Trial by trial: a small helical binder for a Cro/Cl family transcriptional regulator

Our target today is a Cro/Cl family transcriptional regulator from Sporolactobacillus, and the binder is a 75-residue miniprotein. Every structure and every change in binding you will hear about was computed by a model; none of it was measured.

The target sequence is MGNTLGSRIRFLRDEKRLSQLEMARQLNISNAQLSRYESGARKPDPEMIVQIADYLSVSTDYLLGRTGFINEPVTGYESAQDKELVDQARSISGLDQMILQMAAQPEKAKKLIQIWELLK
The starting binder sequence is SEEVRRLERSLRDFRILLARAKHLLYEEENAEDDTEERRREIAQLRRLIALFDEVIAELRAELRRARRRAAAANS

The two are predicted to dock like this:
């Protein structure tokens, strides 16, 4: 079971400490419908994906797994290794790998934070 | 305003990074083995979390200032 749209929705909801009922109310959908989105039993349509992404304060690309937490591709990378590390953040598993590498290499962590500022 | 939106995106990204780092720390702290490698990883993650907390605090302060500037421009 790789990273799915539903698992990303559940992860972000848990990080905001929101119940399914509370989030469903804010999205004007039933708790059962949100539960089906999170489990993958039902795929939200494009308009619902936008609403979910907006509510959770992430890009639709992040929610769909097209990019980790970066809204735009970064240009001007100084090495292929830096580019590959950021590209890995397109999934939750890759994001965890990037975090572990950042923890192990403090100077790389500082460099990647500086790269993030270029994306803004 | 665009400045406010930019800072909101940055804050969102670092909050996600912080949440994942805390999750990884929780996993390491609750692992059954107590090895030197595990202790090193815990210390490394704690240092990274402190860095992310610092970045988030700076972004929150800057966002407050940006929102005041945007509000003043609309008055």
């Amino acid at each position: 079971m790789g990273n799915t749209l539903g698992s990303r929705i559940r992860f972000l909801r848990d990080e905001k400490r929101l119940s399914q009922l509370e989030m469903a109310r804010q999205l004007n959908i039933s708790n059962a419908q949100l539960s089906r989105y999170e489990s993958g039993a039902r795929k939200p349509d494009p308009e619902m994906i936008v609403q979910i992404a907006d509510y959770l304060s992430v890009s639709t690309d992040y929610l769909l797994g097209r990019t980790g937490f970066i809204n735009e591709p970064v240009t001007g990378y100084e090495s292929a290794q830096d580019k590959e590390l950021v590209d890995q953040a397109r999934s939750i598993s890759g994001l965890d790998q990037m975090i572990l590498q950042m923890a192990a290499q403090p100077e790389k962590a500082k460099k990647l934070i500086q790269i993030w500022e270029l994306l803004k | 305003s665009e400045e406010v939106r930019r800072l909101e995106r940055s804050l969102r990204d670092f909050r996600i990074l912080l949440a994942r780092a805390k999750h990884l720390l929780y996993e390491e702290e609750n692992a059954e083995d107590d090895t030197e490698e595990r202790r090193r990883e815990i210390a490394q993650l704690r240092r990274l979390i402190a860095l992310f907390d610092e970045v988030i605090a700076e972004l929150r302060a800057e966002l407050r200032r940006a929102r005041r500037r945007a509000a003043a421009a609309n008055s």

Trial 1 put two mutations into the binder's first helix, D13I/L17Y. It was this double variant whose binding was assessed, and it was predicted to be weaker than that of the starting design. In that design, the binder's D13 touched the target's F69 and W116, hydrogen-bonded to W116 and formed a salt bridge with K120, while L17 sat against F69, I99 and W116. For the variant the model settled on no reliable placement, so there are no new contacts to read. An isoleucine cannot replace the charge or the hydrogen bond of D13, which may be part of the loss, but the two mutations were not separated. Both were dropped.

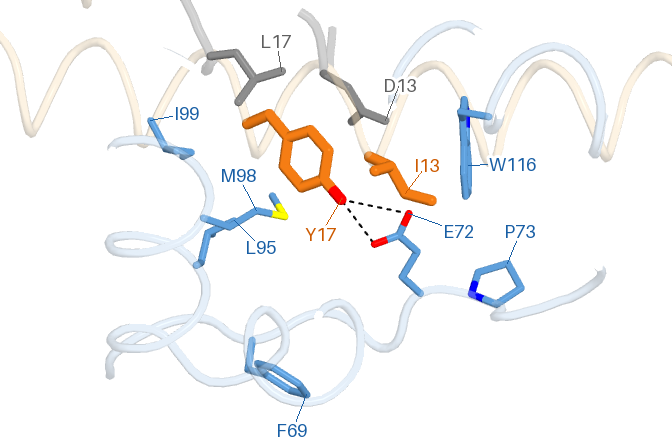
D13I/L17Y in close-up, with the old side chains in gray, the new ones in orange and target residues, including L95, I99 and W116, in blue. In every panel, a dashed line is a polar contact in that particular model; the text goes by what most predictions agree on, which may be fewer bonds.

Trial 2 was R15K, also on helix 1. Introduced into this binder, it was a predicted setback for binding. R15 had been near the target's K16, two positive charges close together, which is usually unfavorable. K15 kept the positive charge but had no lasting contact with the target, and the whole binder settled in a somewhat different position. On paper, losing that clash should not hurt, so the contacts do not explain the result. The working design kept R15.

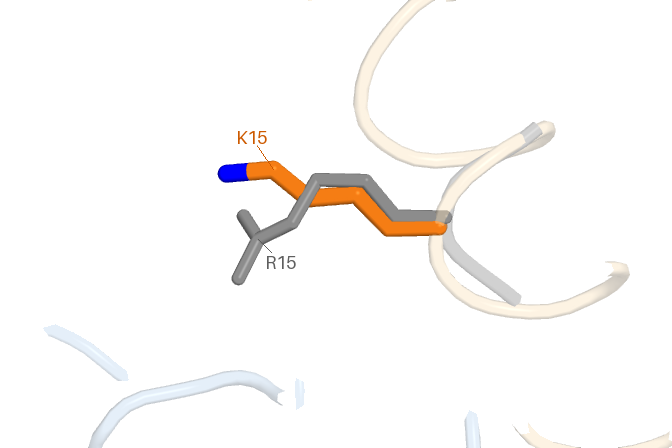
R15K in close-up, with the old binder laid onto the new pose and no target residue close enough to be drawn.

Trial 3 changed I16 on the same helix to methionine. Upon I16M, the complex with the target was predicted to form more readily. I16 had touched only Y62 of the target. M16 reached L95 and W116 instead, as the binder shifted on the surface. Methionine is longer and more flexible than isoleucine, and that may have let it find these two hydrophobic partners. I16M was carried forward into the working design.

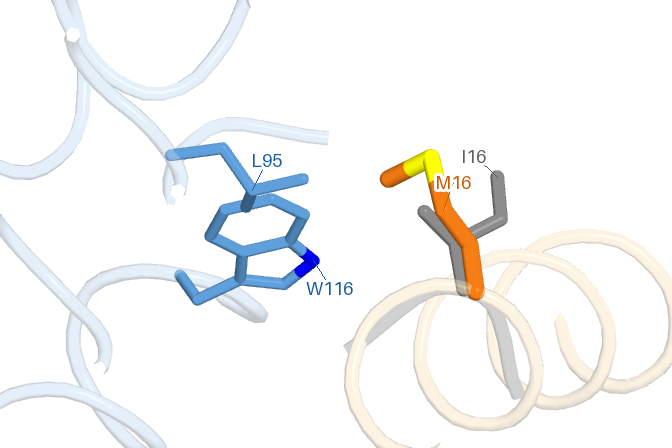
I16M in close-up, with the old binder laid onto the new pose and the target's L95 and W116 drawn.

Trial 4 was S10L, near the start of helix 1. Seemingly, this variant's affinity for the target was lower than that of the working design, again by prediction. S10 had made a hydrogen bond to the target's E117. L10 gave that up and lay against W116, E117 and K120, with another shift of the binder. So the leucine touched more of the target and still came out behind. The lost hydrogen bond is one possible reason, since two of those three neighbors are charged and a leucine offers them nothing polar. The serine stayed.

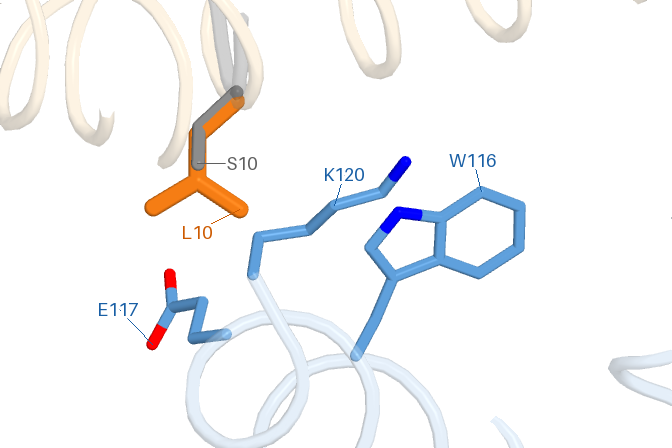
S10L in close-up, with the old binder laid onto the new pose and the target's W116, E117 and K120 drawn.

Trial 5 turned to R20, further along helix 1. With R20L on the binder, predicted binding was flat against the working design. R20 had packed against L95 and I99 and formed a salt bridge with D96. L20 lost the salt bridge but spread over A89, R90, L95, D96 and I99. Nearby, M16 let go of L95 and picked up A89 and I92, and R6 gained contact with K120. A fair inference is that the added hydrophobic contact roughly paid for the lost charge pair. With no predicted gain, R20 was kept.

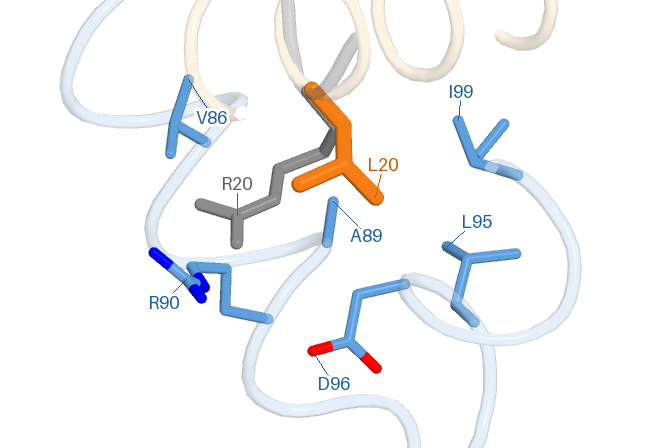
R20L in close-up, with the old binder laid onto the new pose and target residues including A89, L95, D96 and I99 drawn.

Trial 6 combined two helix 1 mutations, L17F/H23R. The pair may have rendered the binder more potent than the working design; that, at least, was the prediction. L17 had rested on L95, I99 and W116. F17 covered L95, M98 and W116, a hydrophobic patch where a larger aromatic ring plausibly fits well. Position 23 had no lasting contact either before or after. Elsewhere the changes were mixed: S10 gained a hydrogen bond to K120, but F14 lost W116, and D13 ended up near E117, negative beside negative. The phenylalanine looks like the likelier contributor, though the trial did not isolate it. Both mutations were carried forward.

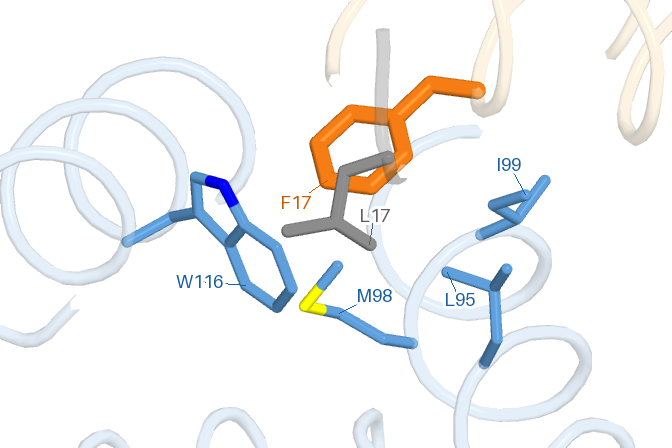
L17F in close-up, with the target's L95, M98, I99 and W116 drawn.

Trial 7 moved to the second helix with A43R. It was the binding of this variant that was assessed next, and it was predicted to be weaker than that of the working design. Neither the alanine nor the arginine had a steady contact with the target, although the binder did shift. The contacts leave this one unexplained. A43 stayed.

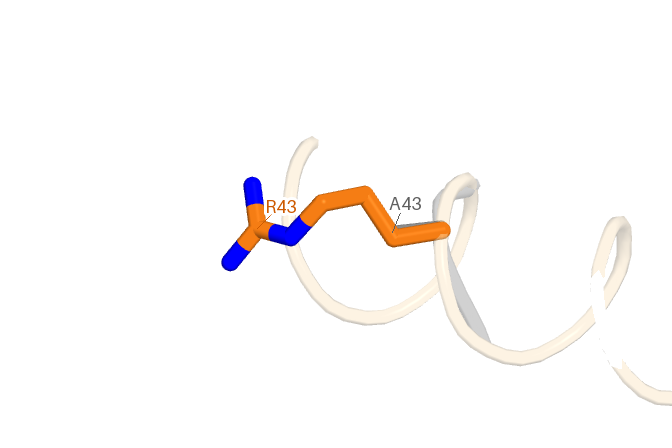
A43R in close-up, with no target residue close enough to be drawn.

Trial 8 paired one mutation on each helix, F17L/Q44E. Introduced together, they were a setback for binding, according to the model. F17 had covered L95, M98 and W116; L17 held only L95 and I99. On helix 2, Q44 had touched A103, and E44 touched both A103 and A104. The visible loss was therefore at position 17, where the smaller side chain gave up W116. That fits the idea that a large ring is useful there, but with two mutations at once it remains an inference. Neither was kept.

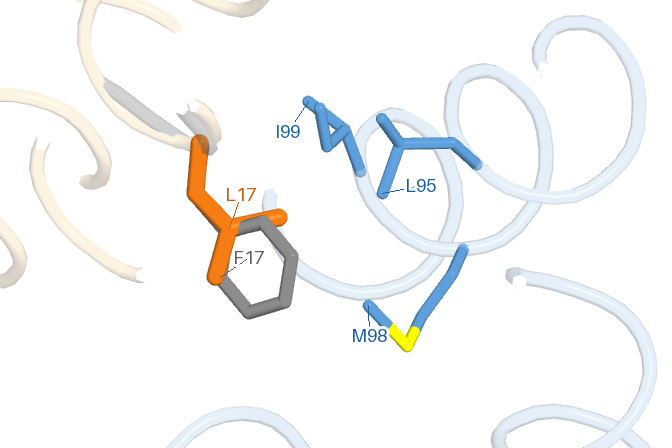
F17L in close-up, with the old binder laid onto the new pose and the target's L95, M98 and I99 drawn.

Trial 9 was F17M/L24R, both on helix 1. Upon this change, the complex was predicted to form far less readily. Before it, F17 lay on L95, M98 and W116, and L24 on D96, I99 and L100. Afterward the model gave no placement it could stand behind, so the new side chains cannot be assigned partners. L24R put a positive charge where a leucine had been resting largely on hydrophobic residues, which may have been costly, but the trial cannot divide the blame. The working design stayed as it was.

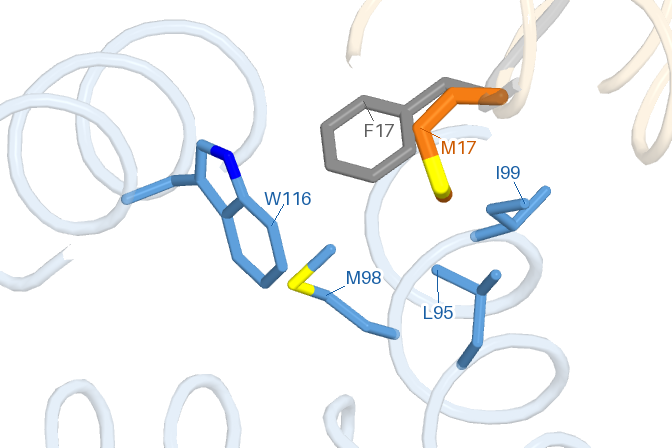
F17M in close-up, with the variant laid onto the earlier design's pose and the target's L95, M98, I99 and W116 drawn.

Trial 10 tested Q44M on helix 2. Seemingly, the variant's affinity was much lower than that of the working design, as far as the model could tell. Q44 had a single partner, the target's A103. With methionine there, the model found no dependable pose. Methionine is similar in length to glutamine but lacks its polar end, so polarity may matter here. One contact with an alanine hardly accounts for so large a drop, however. Q44 was retained.

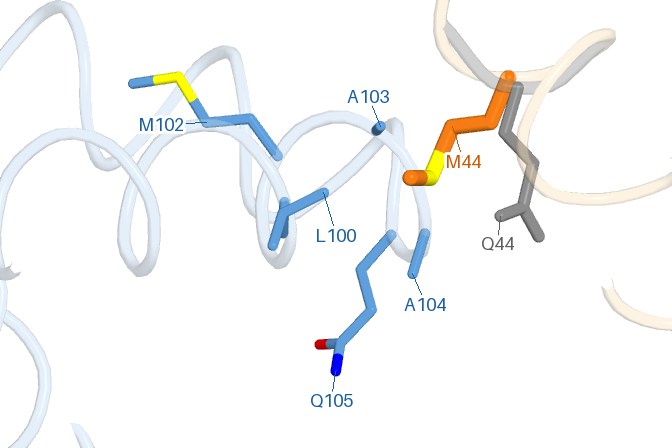
Q44M in close-up, with the variant laid onto the earlier design's pose and target residues including L100, M102, A103 and A104 drawn.

Trial 11 went back to the start of helix 1 with S10Q/R12Y. With this pair on the binder, predicted binding was far down against the working design. S10 had been hydrogen-bonded to E117 and K120, while R12 had no lasting contact. The variant's placement was too uncertain to read. Glutamine can also form hydrogen bonds, so losing the serine's is not a sufficient explanation, and the share of each mutation is unknown. Both were dropped.

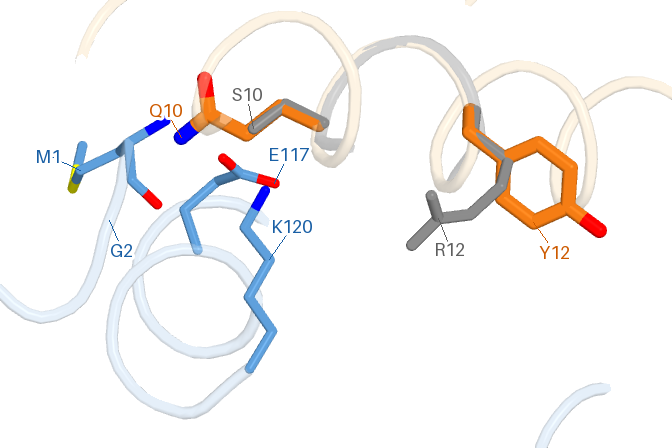
S10Q/R12Y in close-up, with the variant laid onto the earlier design's pose and the target's M1, G2, E117 and K120 drawn.

Trial 12 was V55M, on helix 2. It may have rendered the binder far less potent than the working design, by the model's estimate. V55 only grazed the target's I113, and with M55 no trustworthy pose emerged. Perhaps the longer side chain was too large for the spot, but so slight a contact does not really explain so large a predicted loss. V55 stayed.

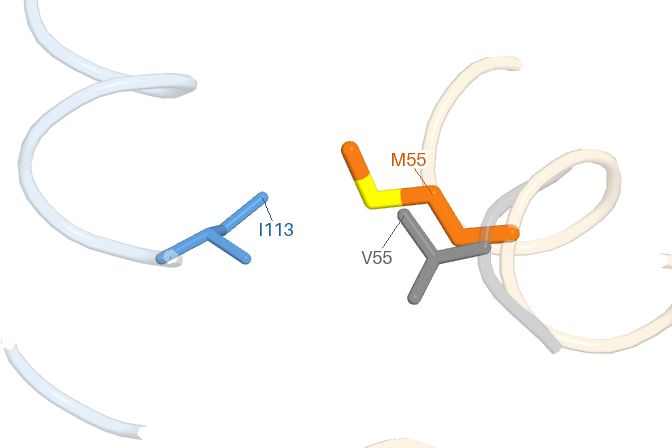
V55M in close-up, with the variant laid onto the earlier design's pose and the target's I113 drawn.

Trial 13 brought back R20L, now in a binder that also carried F17 and R23. It was this variant's binding that was assessed, and this time it was predicted to be stronger than that of the working design. The exchange at the site was the same as before: the salt bridge with D96 went, and L20 lay across A89, R90, L95, D96 and I99. The surroundings differed. F14 regained W116, M16 reached Q88 and A89, and D13 was no longer crowded by E117, though L24 lost D96. The better-placed neighbors may be what tipped the balance. R20L was carried forward.

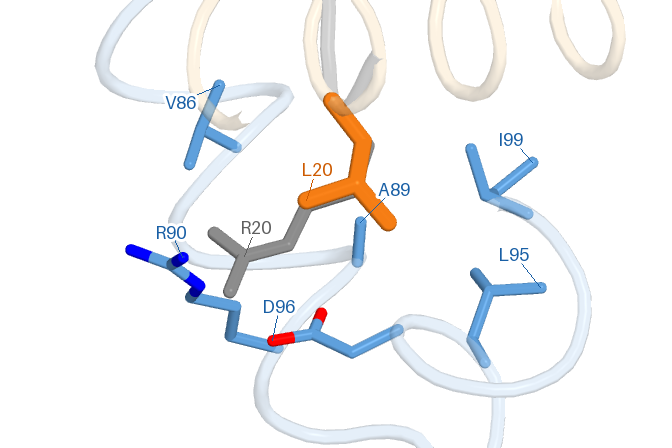
R20L in close-up, with the old binder laid onto the new pose and target residues including A89, L95, D96 and I99 drawn.

Trial 14 was F17Y. Introduced into this binder, it was a setback for binding, the model predicted. F17 had been in contact with L95, M98, I99 and W116. Y17 kept all but M98. S10 lost its hydrogen bond to E117, and D13 lost both its hydrogen bond to W116 and its packing there; the one gain was Y26 touching T75. Tyrosine is phenylalanine plus a polar hydroxyl, and that group may be unwelcome among such hydrophobic neighbors. F17 stayed.

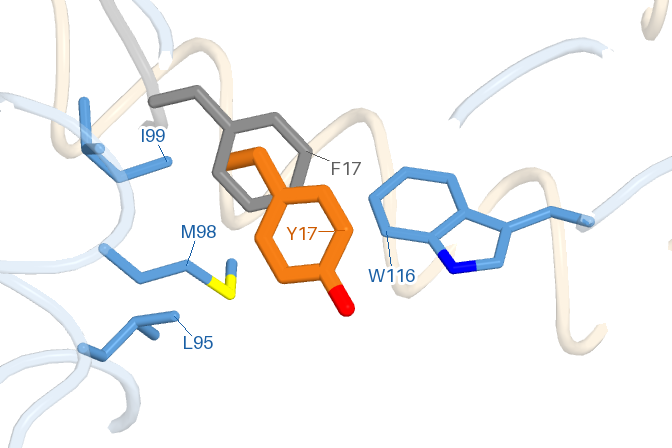
F17Y in close-up, with the target's L95, M98, I99 and W116 drawn.

Trial 15 joined a familiar mutation to a new one, S10L/R60Y. Upon the pair, the complex was predicted to form more readily. L10 replaced the serine's hydrogen bond to E117 with packing against E117 and K120. On helix 2, R60 had no steady partner, whereas Y60 settled on S57 and V58, in a loop of the target. The side chain of R6 also gained hydrogen bonds to the backbone of E117 and K120, and K22 lost its packing on E78. Since S10L alone had been predicted to weaken an earlier version, Y60's new contacts may have made the difference, but the changed background could also have done so. Both mutations were carried forward.

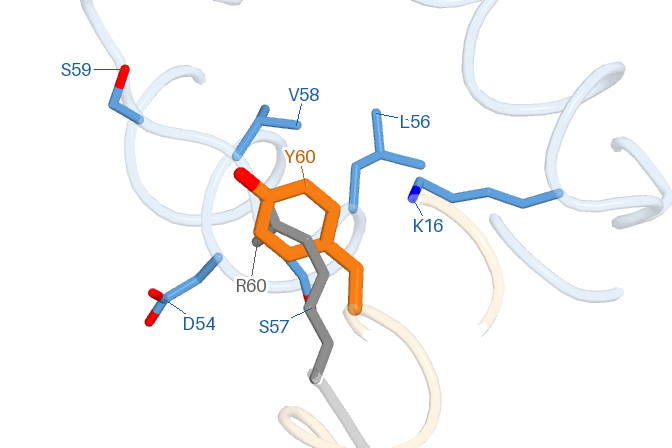
R60Y in close-up, with target residues including K16, L56, S57 and V58 drawn.

Trial 16 was R9E/Q44E, one mutation on each helix. Seemingly, the variant's affinity was about the same as that of the working design, by prediction. R9 had merely brushed K120, and E9 lost even that. Q44 and E44 both sat on A103 and A104. Glutamate is close to glutamine in size and is also polar, which may be why position 44 tolerated it. This also makes F17L the likelier culprit in trial 8. With nothing gained, neither mutation was kept.

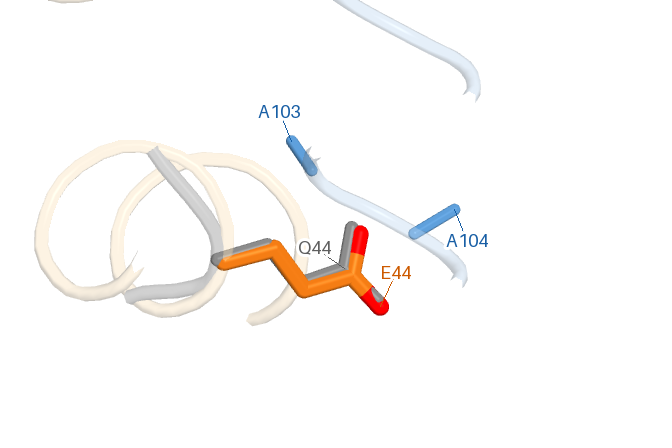
Q44E in close-up, with the target's A103 and A104 drawn.

Trial 17 was R23F on helix 1. With it on the binder, predicted binding was down against the working design. By this stage the side chain of R23 was hydrogen-bonding to the backbone of T75 and G76 and packing on Y77 and V86, despite the nearby positive charge of R90. F23 kept Y77 and V86 and added R90, but a phenylalanine side chain cannot make those hydrogen bonds, a likely reason for the loss. K22 also lost its salt bridge with E78, and M16 its contact with L95. R23 stayed.

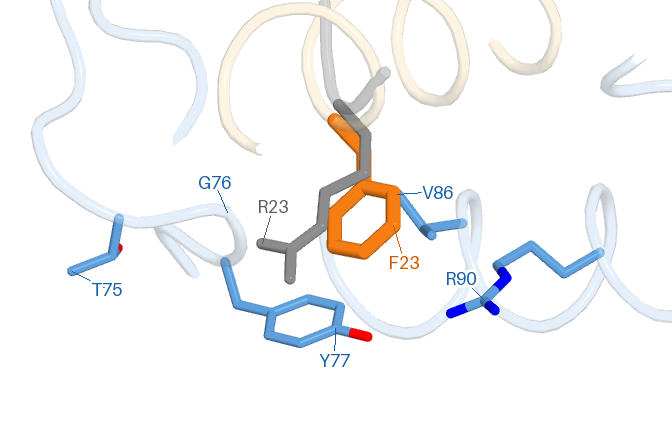
R23F in close-up, with the target's T75, G76, Y77, V86 and R90 drawn.

That leaves the working design from trial 15 as the best overall, with S10L, I16M, L17F, R20L, H23R and R60Y. It was predicted to bind far better than the starting design.

The final binder sequence is SEEVRRLERLLRDFRMFLALAKRLLYEEENAEDDTEERRREIAQLRRLIALFDEVIAELYAELRRARRRAAAANS

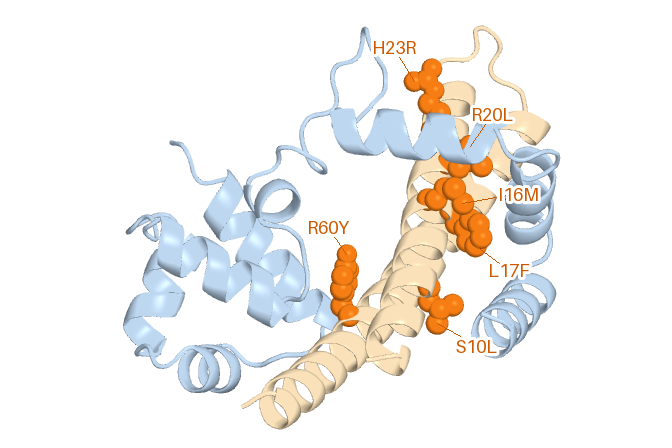
The whole final complex, with the target in pale blue, the binder in pale orange and the side chains that differ from the start as orange spheres.

So what does this target want from a binder? The predictions favor a hydrophobic stripe on helix 1 facing L95, M98, I99 and W116. Position 17 is its center and did best as phenylalanine; tyrosine fell short both times it appeared, once alone, and leucine and methionine fell short in combination with other changes. Position 16 favored a flexible methionine. Position 20 favored leucine, but only once the surroundings had changed. L24 belongs to the same stripe, and a positive charge there is best avoided, with the caution that it was tested only alongside F17M.

Around that stripe, polar groups have their place. R23 is favored for its hydrogen bonds to the T75 and G76 backbone, and D13 for its hydrogen bond to W116, though D13 was tested only in a pair. On helix 2, position 44 by A103 and A104 accepted glutamine or glutamate but not methionine, and V55 is best left alone. Tyrosine at 60, against S57 and V58, looks promising, and leucine at 10 is favored only in its company. Finally, R15K and A43R are changes to avoid, even though the contacts do not tell us why.